# Shaping a minibinder against molybdenum cofactor guanylyltransferase

A helical histidine, able both to hydrogen-bond and to pack with its flat ring, stood among alanines, threonines and glutamines on the surface of molybdenum cofactor guanylyltransferase from Advenella. This patch was the target of a 71-residue, three-helix minibinder. All structures and binding outcomes described here were computed, not measured.

Target sequence: MTAISQPAQLAPREVTALILAGGQGRRLGGVDKGLVQLHDHPLVEYVLRALQPHVAHVLISANQHQEQYRQYGQVVADPPEFDGSQGPLAGLLAAAPHVTTPWLVAAGCDMPALPNDYVTHLYATLIAQGGQIAFAHAGARDHSICLLLHTHTLATLRAYLQGGRRAVLPWLESQQAVRVIFDHAQAFLNVNTPEELALAQASVTPL

Starting binder: MENYNYMKSKKVSDKQLKKIVKNRVKLYNGQKKVLLEGKGIKLFADDFKIIEKHFVEFLKDVKLYKKELKQ

Folding the sequences together gives this model.
Amino acid sequence: MTAISQPAQLAPREVTALILAGGQGRRLGGVDKGLVQLHDHPLVEYVLRALQPHVAHVLISANQHQEQYRQYGQVVADPPEFDGSQGPLAGLLAAAPHVTTPWLVAAGCDMPALPNDYVTHLYATLIAQGGQIAFAHAGARDHSICLLLHTHTLATLRAYLQGGRRAVLPWLESQQAVRVIFDHAQAFLNVNTPEELALAQASVTPL
Amino acid sequence: MENYNYMKSKKVSDKQLKKIVKNRVKLYNGQKKVLLEGKGIKLFADDFKIIEKHFVEFLKDVKLYKKELKQ
């Protein structure tokens, strides 16, 4: 008799990380946001600090600066039919064929303050509700690209995008995503402005 | 444990099993809705293979869930 079982924690060998660095014009002061320096390291390195202990592989969705990103993981570009202007779900679709693990965790390249329990909190909440996809909520905001999913949830992603739909939250809802509450809104700071970079300089622990 | 917490599988309770089944059914219906509401969708053979694999795995899980519920 085969009993249904549910792992209490994800082993790193079961998880692929996807860092979303795609999207034209994602810049701060003429520099790609993931490559902006914080304490003498690119923002993307802080995202890796949060993700790398929990994953076996790193994919980076980037349509520009691919050579610079290649030092951090395998770079994927948007599918040719979507020309790089279709938002973060196009990056997720581009990554899907390269995912050899059952689970994928994603974050933006410009989020240097992700909490140490980012992956574990997403997973623990998700399995408590019996779900297969989760995304982060902090403060009054959904951080819809901060997600953990089982690859089954990707089955109709191409069809979603081909139908002219691009919005992340409606896609997450169609996949019955679990909203996971994090207590610290500052953990999901995107560095988009000099003011936000200054906040990160004051609050983010150097590498 | 040295570098990682290894996954430890644990038998789910009947209450948890019901949640898992309900979420799988909702996921299936959401994916069906994506296909039915799209306009101009052009799926390739590989897309149908992925969709079919997912539903085959779901049906397999349903058989296991039904067998466990009868106990």
């Amino acid at each position: 008799m085969t009993a249904i079982s549910q792992p209490a924690q994800l082993a790193p060998r079961e998880v692929t990380a996807l860092i979303l660095a795609g999207g034209q014009g994602r810049r701060l002061g003429g520099v790609d946001k993931g490559l902006v320096q914080l304490h003498d390291h690119p923002l993307v390195e802080y995202v890796l600090r949060a993700l790398q202990p929990h994953v076996a592989h790193v994919l980076i969705s980037a349509n520009q600066h691919q050579e610079q990103y290649r030092q951090y993981g395998q770079v994927v570009a948007d599918p040719p039919e979507f020309d790089g202007s279709q938002g973060p779900l196009a990056g997720l679709l581009a990554a899907a064929p390269h995912v050899t693990t059952p689970w994928l965790v994603a974050a933006g390249c410009d989020m240097p303050a992700l909490p140490n329990d980012y992956v574990t909190h997403l997973y623990a909440t998700l399995i408590a509700q019996g779900g297969q996809i989760a995304f982060a909520h902090a403060g009054a905001r959904d951080h819809s690209i901060c997600l953990l999913l089982h690859t089954h949830t990707l089955a109709t992603l191409r069809a979603y995008l081909q139908g002219g739909r691009r919005a992340v939250l409606p896609w997450l809802e169609s996949q019955q995503a679990v909203r996971v509450i994090f207590d610290h809104a500052q953990a999901f700071l995107n560095v988009n402005t000099p003011e936000e970079l200054a906040l990160a300089q004051a609050s983010v622990t150097p590498l | 444990m040295e570098n990682y917490n290894y996954m430890k599988s644990k038998k789910v309770s009947d209450k948890q099993l019901k949640k898992i089944v309900k979420n799988r059914v909702k996921l299936y219906n959401g994916q069906k809705k994506v296909l039915l509401e799209g306009k101009g969708i052009k799926l390739f053979a590989d897309d149908f293979k992925i969709i079919e694999k997912h539903f085959v795995e779901f049906l397999k899980d349903v058989k296991l869930y039904k067998k466990e519920l009868k106990q």

Each variant was made from the baseline, the best design up to that point, and compared with it. Mutated residues always belong to the binder, and the residues they touch to the target.

## Helix 2 and the amino terminus

The first variant was Ile20→Met + Lys67→Glu. Ile20 in helix 2 rested against target Gln6, while Lys67 in helix 3 had no steady partner. The model suggested far lower affinity and could not place the binder reliably. Flexible methionine may have packed less well, but the charge reversal could also have been responsible.

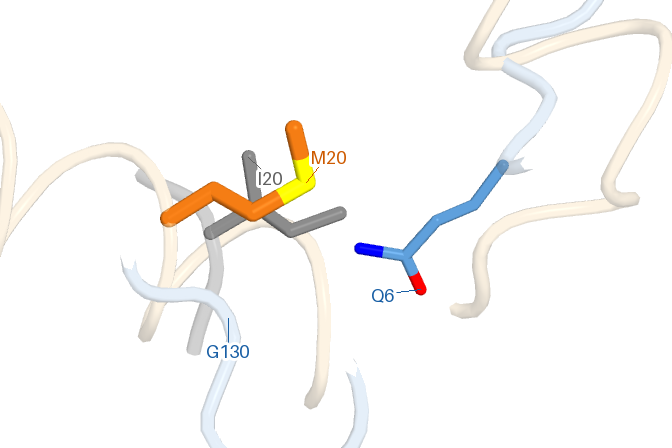
Ile20→Met near target Gln6 and Gly130, with the old side chain gray, the new one orange and target residues blue. Only one of the repeated predictions is pictured each time, with dashes for its possible hydrogen bonds; the text counts only contacts that most of the models share.

Asn3→Gln lengthened a helix 1 amide that had no lasting target contact. Predicted affinity was severely compromised. No dependable pose emerged, a result the contacts did not explain.

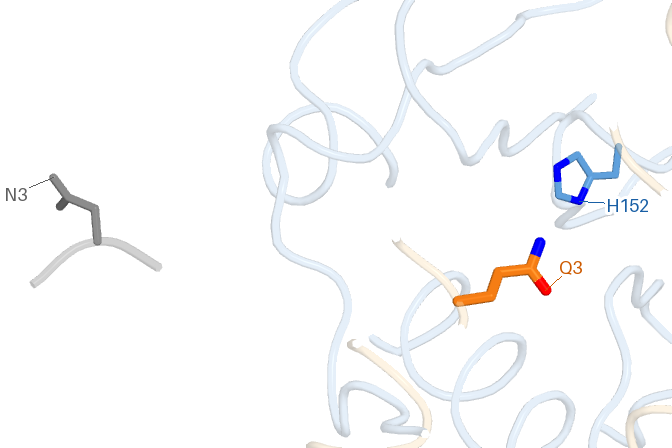
Asn3→Gln near target His152.

Lys19→Glu + Gln31→Met altered two hydrogen-bonding residues. Lys19 bonded to the backbone of target Ala128 and touched Gln129; Gln31 bonded to Gln175 and the His152 backbone and lay against Thr156. Swapped into the baseline, the pair greatly impaired predicted binding. The pose became uncertain, plausibly because neither new side chain could donate those hydrogen bonds.

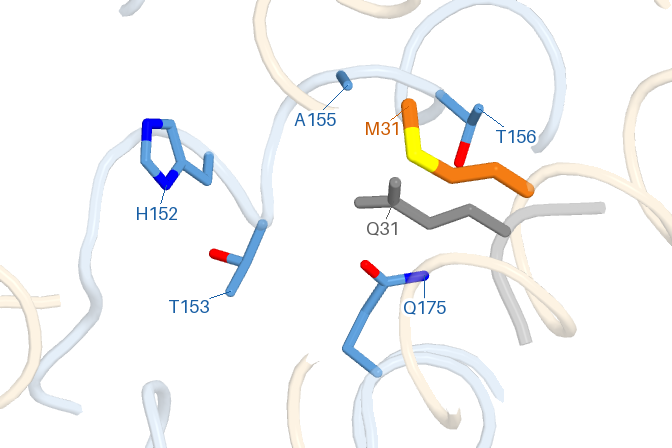
Gln31→Met near target His152, Thr156 and Gln175.

Asn23→Thr + Val34→Gln also lay in helix 2. Asn23 hydrogen-bonded to the backbone of target Gln129, and Val34 nestled against Thr156, Ala159 and Tyr160. The model put affinity far below the baseline's. No clear pose remained; threonine may have missed the backbone bond, or polar glutamine may have suited valine's largely nonpolar niche poorly.

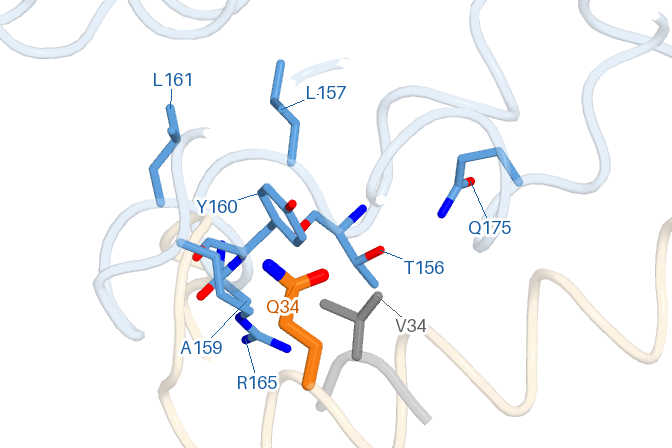
Val34→Gln near target Thr156, Ala159 and Tyr160.

## Along the target's His152 helix

In Ser9→Glu + Ile41→Phe, the original serine grazed target residues 5 to 7, while the isoleucine, in helix 3, sat on Ala159. Computed affinity was heavily compromised. The binder had no reliable placement, perhaps because the ring fitted poorly, although the added charge was not tested separately.

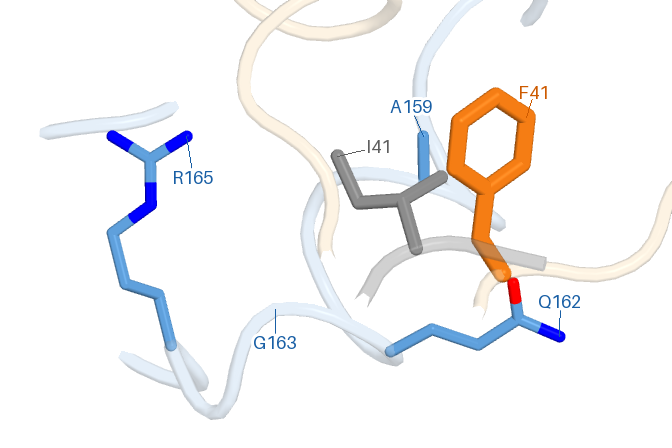
Ile41→Phe near target Ala159 and Gln162.

Val34→Tyr + His54→Leu replaced the valine beside target Tyr160 and the helix 3 histidine that leaned on His152. Introduced into the baseline, these mutations sharply weakened modelled binding. With the pose unresolved, crowding by tyrosine and loss of the histidine pairing were both possible causes.

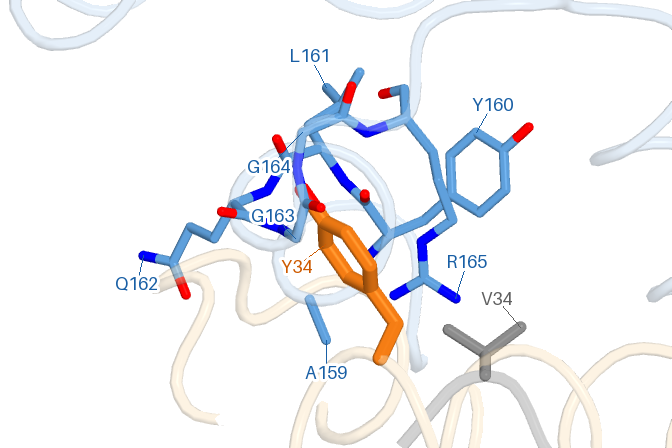
Val34→Tyr near target Ala159, Tyr160 and Arg165.

Ile41→Pro + His54→Asn changed the residues touching target Ala159 and His152, respectively. The model indicated much lower affinity and offered no trustworthy complex. Proline, lacking a backbone amide hydrogen, may have disturbed helix 3, and asparagine may have been a poor substitute for a ring.

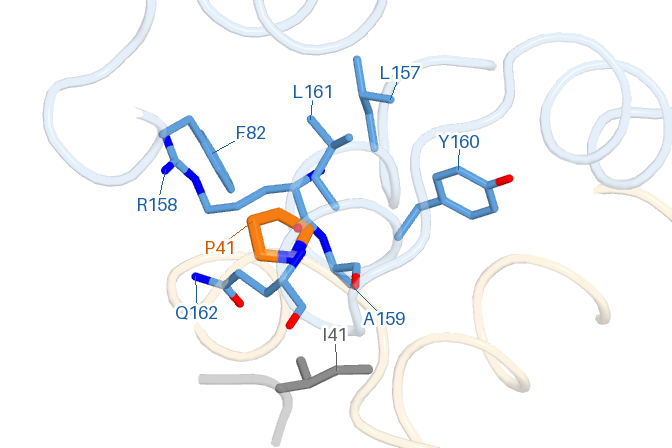
Ile41→Pro near target Arg158 and Ala159.

## The edges of the interface

Glu68→Asp shortened a helix 3 residue that only brushed target Thr2, Ala3 and Ile4. Predicted affinity was badly compromised, and no credible pose was found. Such slight contacts explained little, though aspartate's lower helix propensity might have mattered.

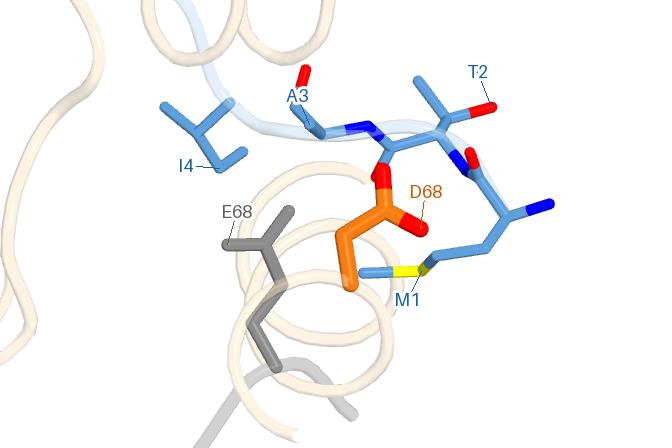
Glu68→Asp near target Thr2, Ala3 and Ile4.

Arg24→Ile + Glu68→Asn changed that same glutamate and a helix 2 arginine lying against target Gln132. Placed in the baseline, the pair strongly impaired computed binding. The placement was doubtful, possibly because short, nonpolar isoleucine could not stand in for arginine beside an amide.

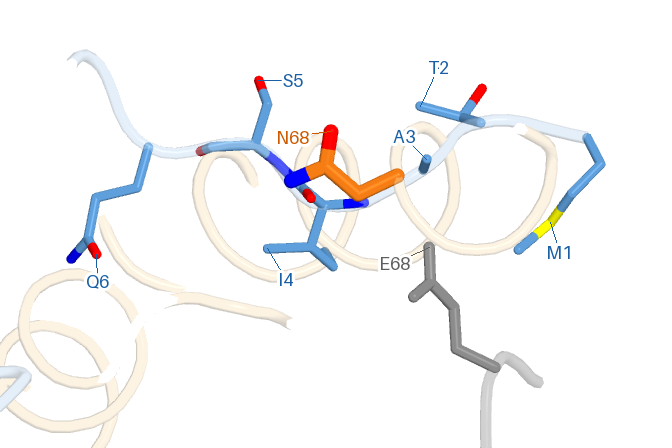
Glu68→Asn near target Thr2, Ala3 and Ile4.

Glu2→Asp trimmed a helix 1 side chain with no steady partner. The model suggested a steep fall in affinity. It gave no convincing pose, and no contact of Glu2 accounted for the loss.

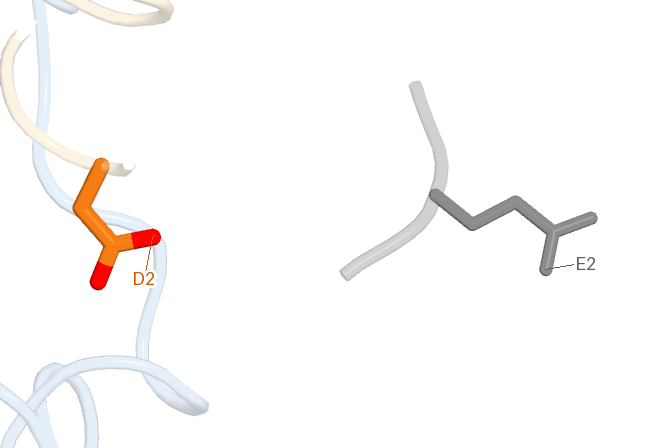
Glu2→Asp, with no target residue close enough to draw.

Lys39→Arg exchanged one positive side chain for another in a loop skimming target Gln162 and Gly163. Expected affinity was greatly compromised. The binder could not be positioned with confidence, for reasons the contacts left unclear.

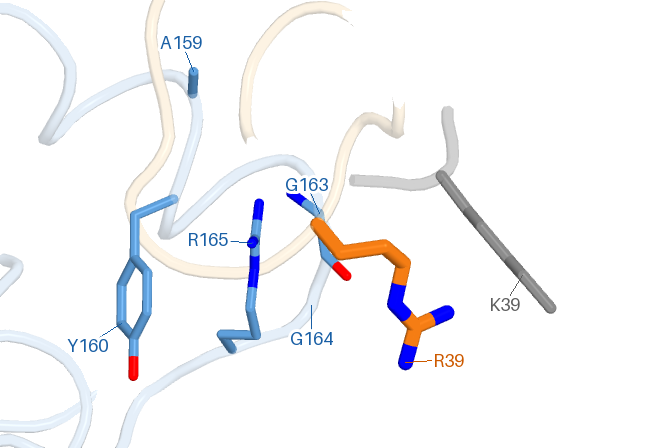
Lys39→Arg near target Gly163 and Arg165.

Gly30→Ser + Leu64→Lys replaced a helix 2 glycine that scarcely reached target Ser174 and a helix 3 leucine packed against Ile4. Swapped into the baseline, still the starting design, the pair boosted predicted binding and was carried forward. Ser30 hydrogen-bonded to target Gln176, whereas Lys64 had no steady contact.

The pose also shifted. Binder Gln16 and Lys19 lost their hydrogen bonds to target Gln6, Ile127 and Ala128, while binder Glu2 bonded to His150, Ile20 met Gly130 and Leu27 met Gln176. The new hydroxyl, the release of Ile4, or both may have favored this arrangement.

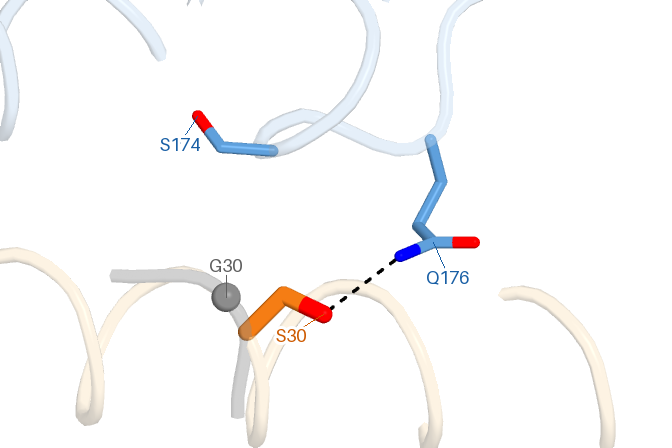
Gly30→Ser near target Ser174 and Gln176.

## The helix 1 side

Asn3→Gln was tried on this baseline, where Asn3 still lacked a steady partner. The model suggested higher affinity, and the mutation was kept. Gln3 packed against target Ile127 and hydrogen-bonded to its backbone, while binder Tyr6 gained contact with Ala128. Binder Glu2 switched its hydrogen bond from target His150 to Trp103, coming close to the like-charged Glu14. The same mutation had fared very badly earlier, so glutamine's extra reach probably became useful only after the pose shifted.

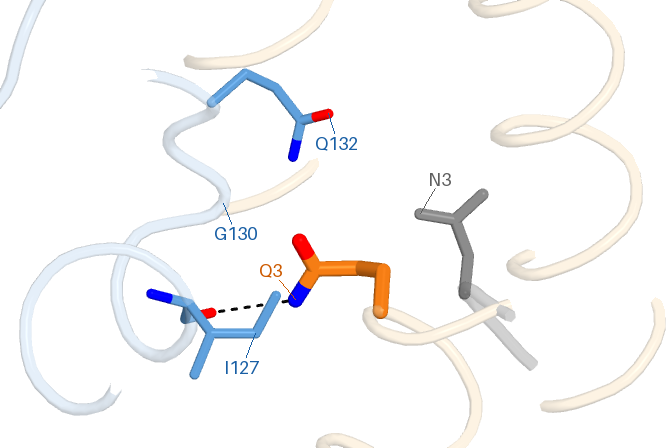
Asn3→Gln near target Ile127, Gly130 and Gln132.

Glu2→Asp + Asp61→Glu shortened the acid beside target Trp103 and Glu14 and lengthened a helix 3 acid with no stable contact. Predicted affinity improved, and both mutations entered the baseline. Asp2 kept the hydrogen bond and packing with Trp103 without the close approach to Glu14, while Glu61 found no partner. Binder Ser9 now touched target Pro7 and bonded to the Ala8 backbone. Relief of repulsion was a plausible cause, since the starting design, where Glu2→Asp had fared poorly, had no such repulsion to relieve. A contribution from Glu61 could not be excluded.

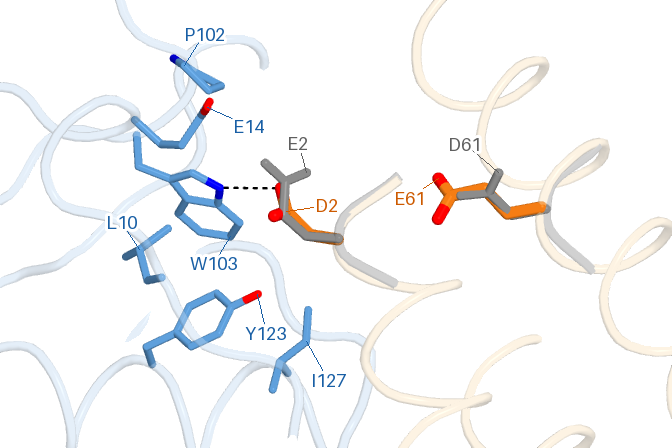
Glu2→Asp + Asp61→Glu, with target Glu14, Trp103 and Tyr123.

Tyr6→Trp + Leu27→Thr altered two packing residues: Tyr6 covered target Ile127 and Ala128, and Leu27 lay among Gln132, Gln175 and Gln176. Added to the baseline, the pair severely impaired modelled binding. No secure pose survived; tryptophan may have been too bulky, or threonine too short to span the three glutamines.

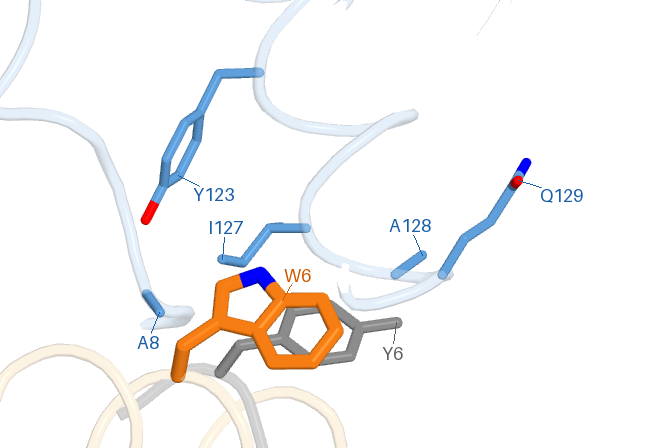
Tyr6→Trp near target Ile127 and Ala128.

## The face of helix 3

Ile51→Phe enlarged a side chain seated on target Ala155. The model predicted much weaker affinity and left the pose in doubt. Alanine lets a neighboring helix approach closely, so there was probably little room for a ring.

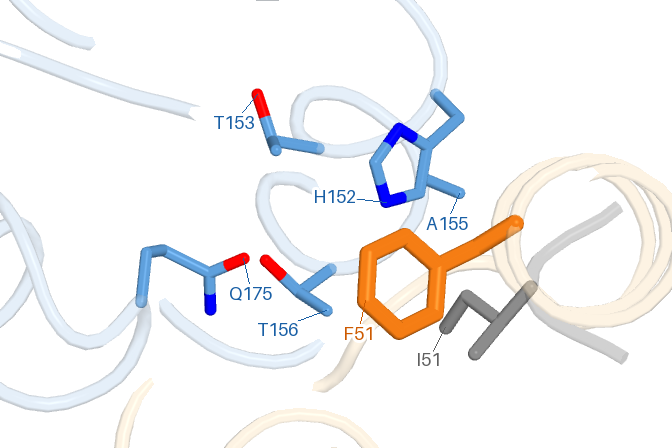
Ile51→Phe near target His152, Ala155 and Thr156.

Phe44→His + Ile50→Leu changed a ring spanning target Arg158, Ala159 and Gln162 and an isoleucine touching His152 and Ala155. Predicted affinity was essentially unaltered, and the baseline stood. His44 merely grazed Arg158 and Leu50 retained only His152, but binder Leu35 gained contact with Thr156, perhaps offsetting those losses.

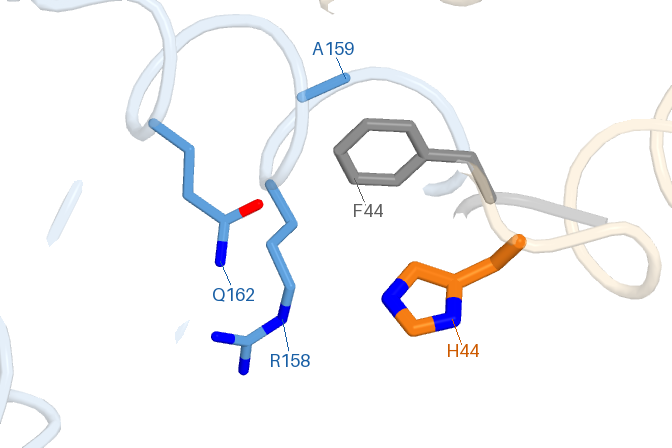
Phe44→His near target Arg158, Ala159 and Gln162.

Lys64→Ile put a hydrophobic side chain where lysine had no steady partner. Swapped into the baseline, it left computed binding about the same and was not kept. Ile64 likewise made no lasting contact, suggesting that this position now lay outside the interface.

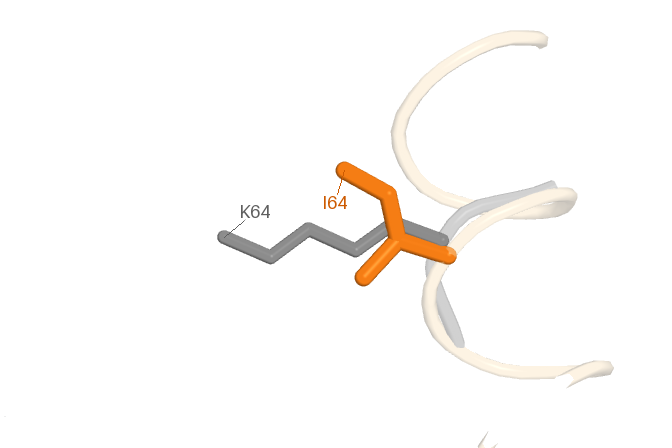
Lys64→Ile, with no target residue close enough to draw.

## The whole interface

The best design carried Glu2→Asp + Asn3→Gln + Gly30→Ser + Asp61→Glu + Leu64→Lys. Its interface was modelled with confidence, and its predicted binding far surpassed that of the start.

Final binder: MDQYNYMKSKKVSDKQLKKIVKNRVKLYNSQKKVLLEGKGIKLFADDFKIIEKHFVEFLKEVKKYKKELKQ

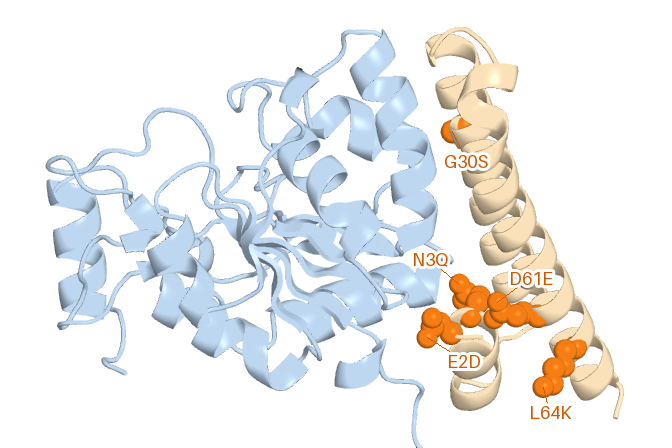
The final complex, with the target pale blue, the binder pale orange and side chains that differ from the start as orange spheres.

The predictions favored a binder that met target His152 with hydrogen-bonding side chains, Gln31 and His54, flanked by moderately sized aliphatic ones: Leu27 among the target's glutamines, Val34 on Thr156 and Tyr160, and Ile50 and Ile51 on Ala155. Binder Asn23 and Arg24 bonded to the backbone of target Gln129 and Gly130, the small Ser30 bonded to Gln176, and Glu37 formed a salt bridge with Arg165.

Once the pose had shifted, the favored helix 1 offered a short acid at position 2 for target Trp103, a long amide at position 3 for Ile127, and tyrosine at position 6. Binder positions 44, 50 and 64 tolerated some change. The predictions argued against a bulky ring at position 51 and, less certainly because the mutations came in pairs, against enlarging Val34, removing the central hydrogen-bond donors or placing negative charge close to target Glu14.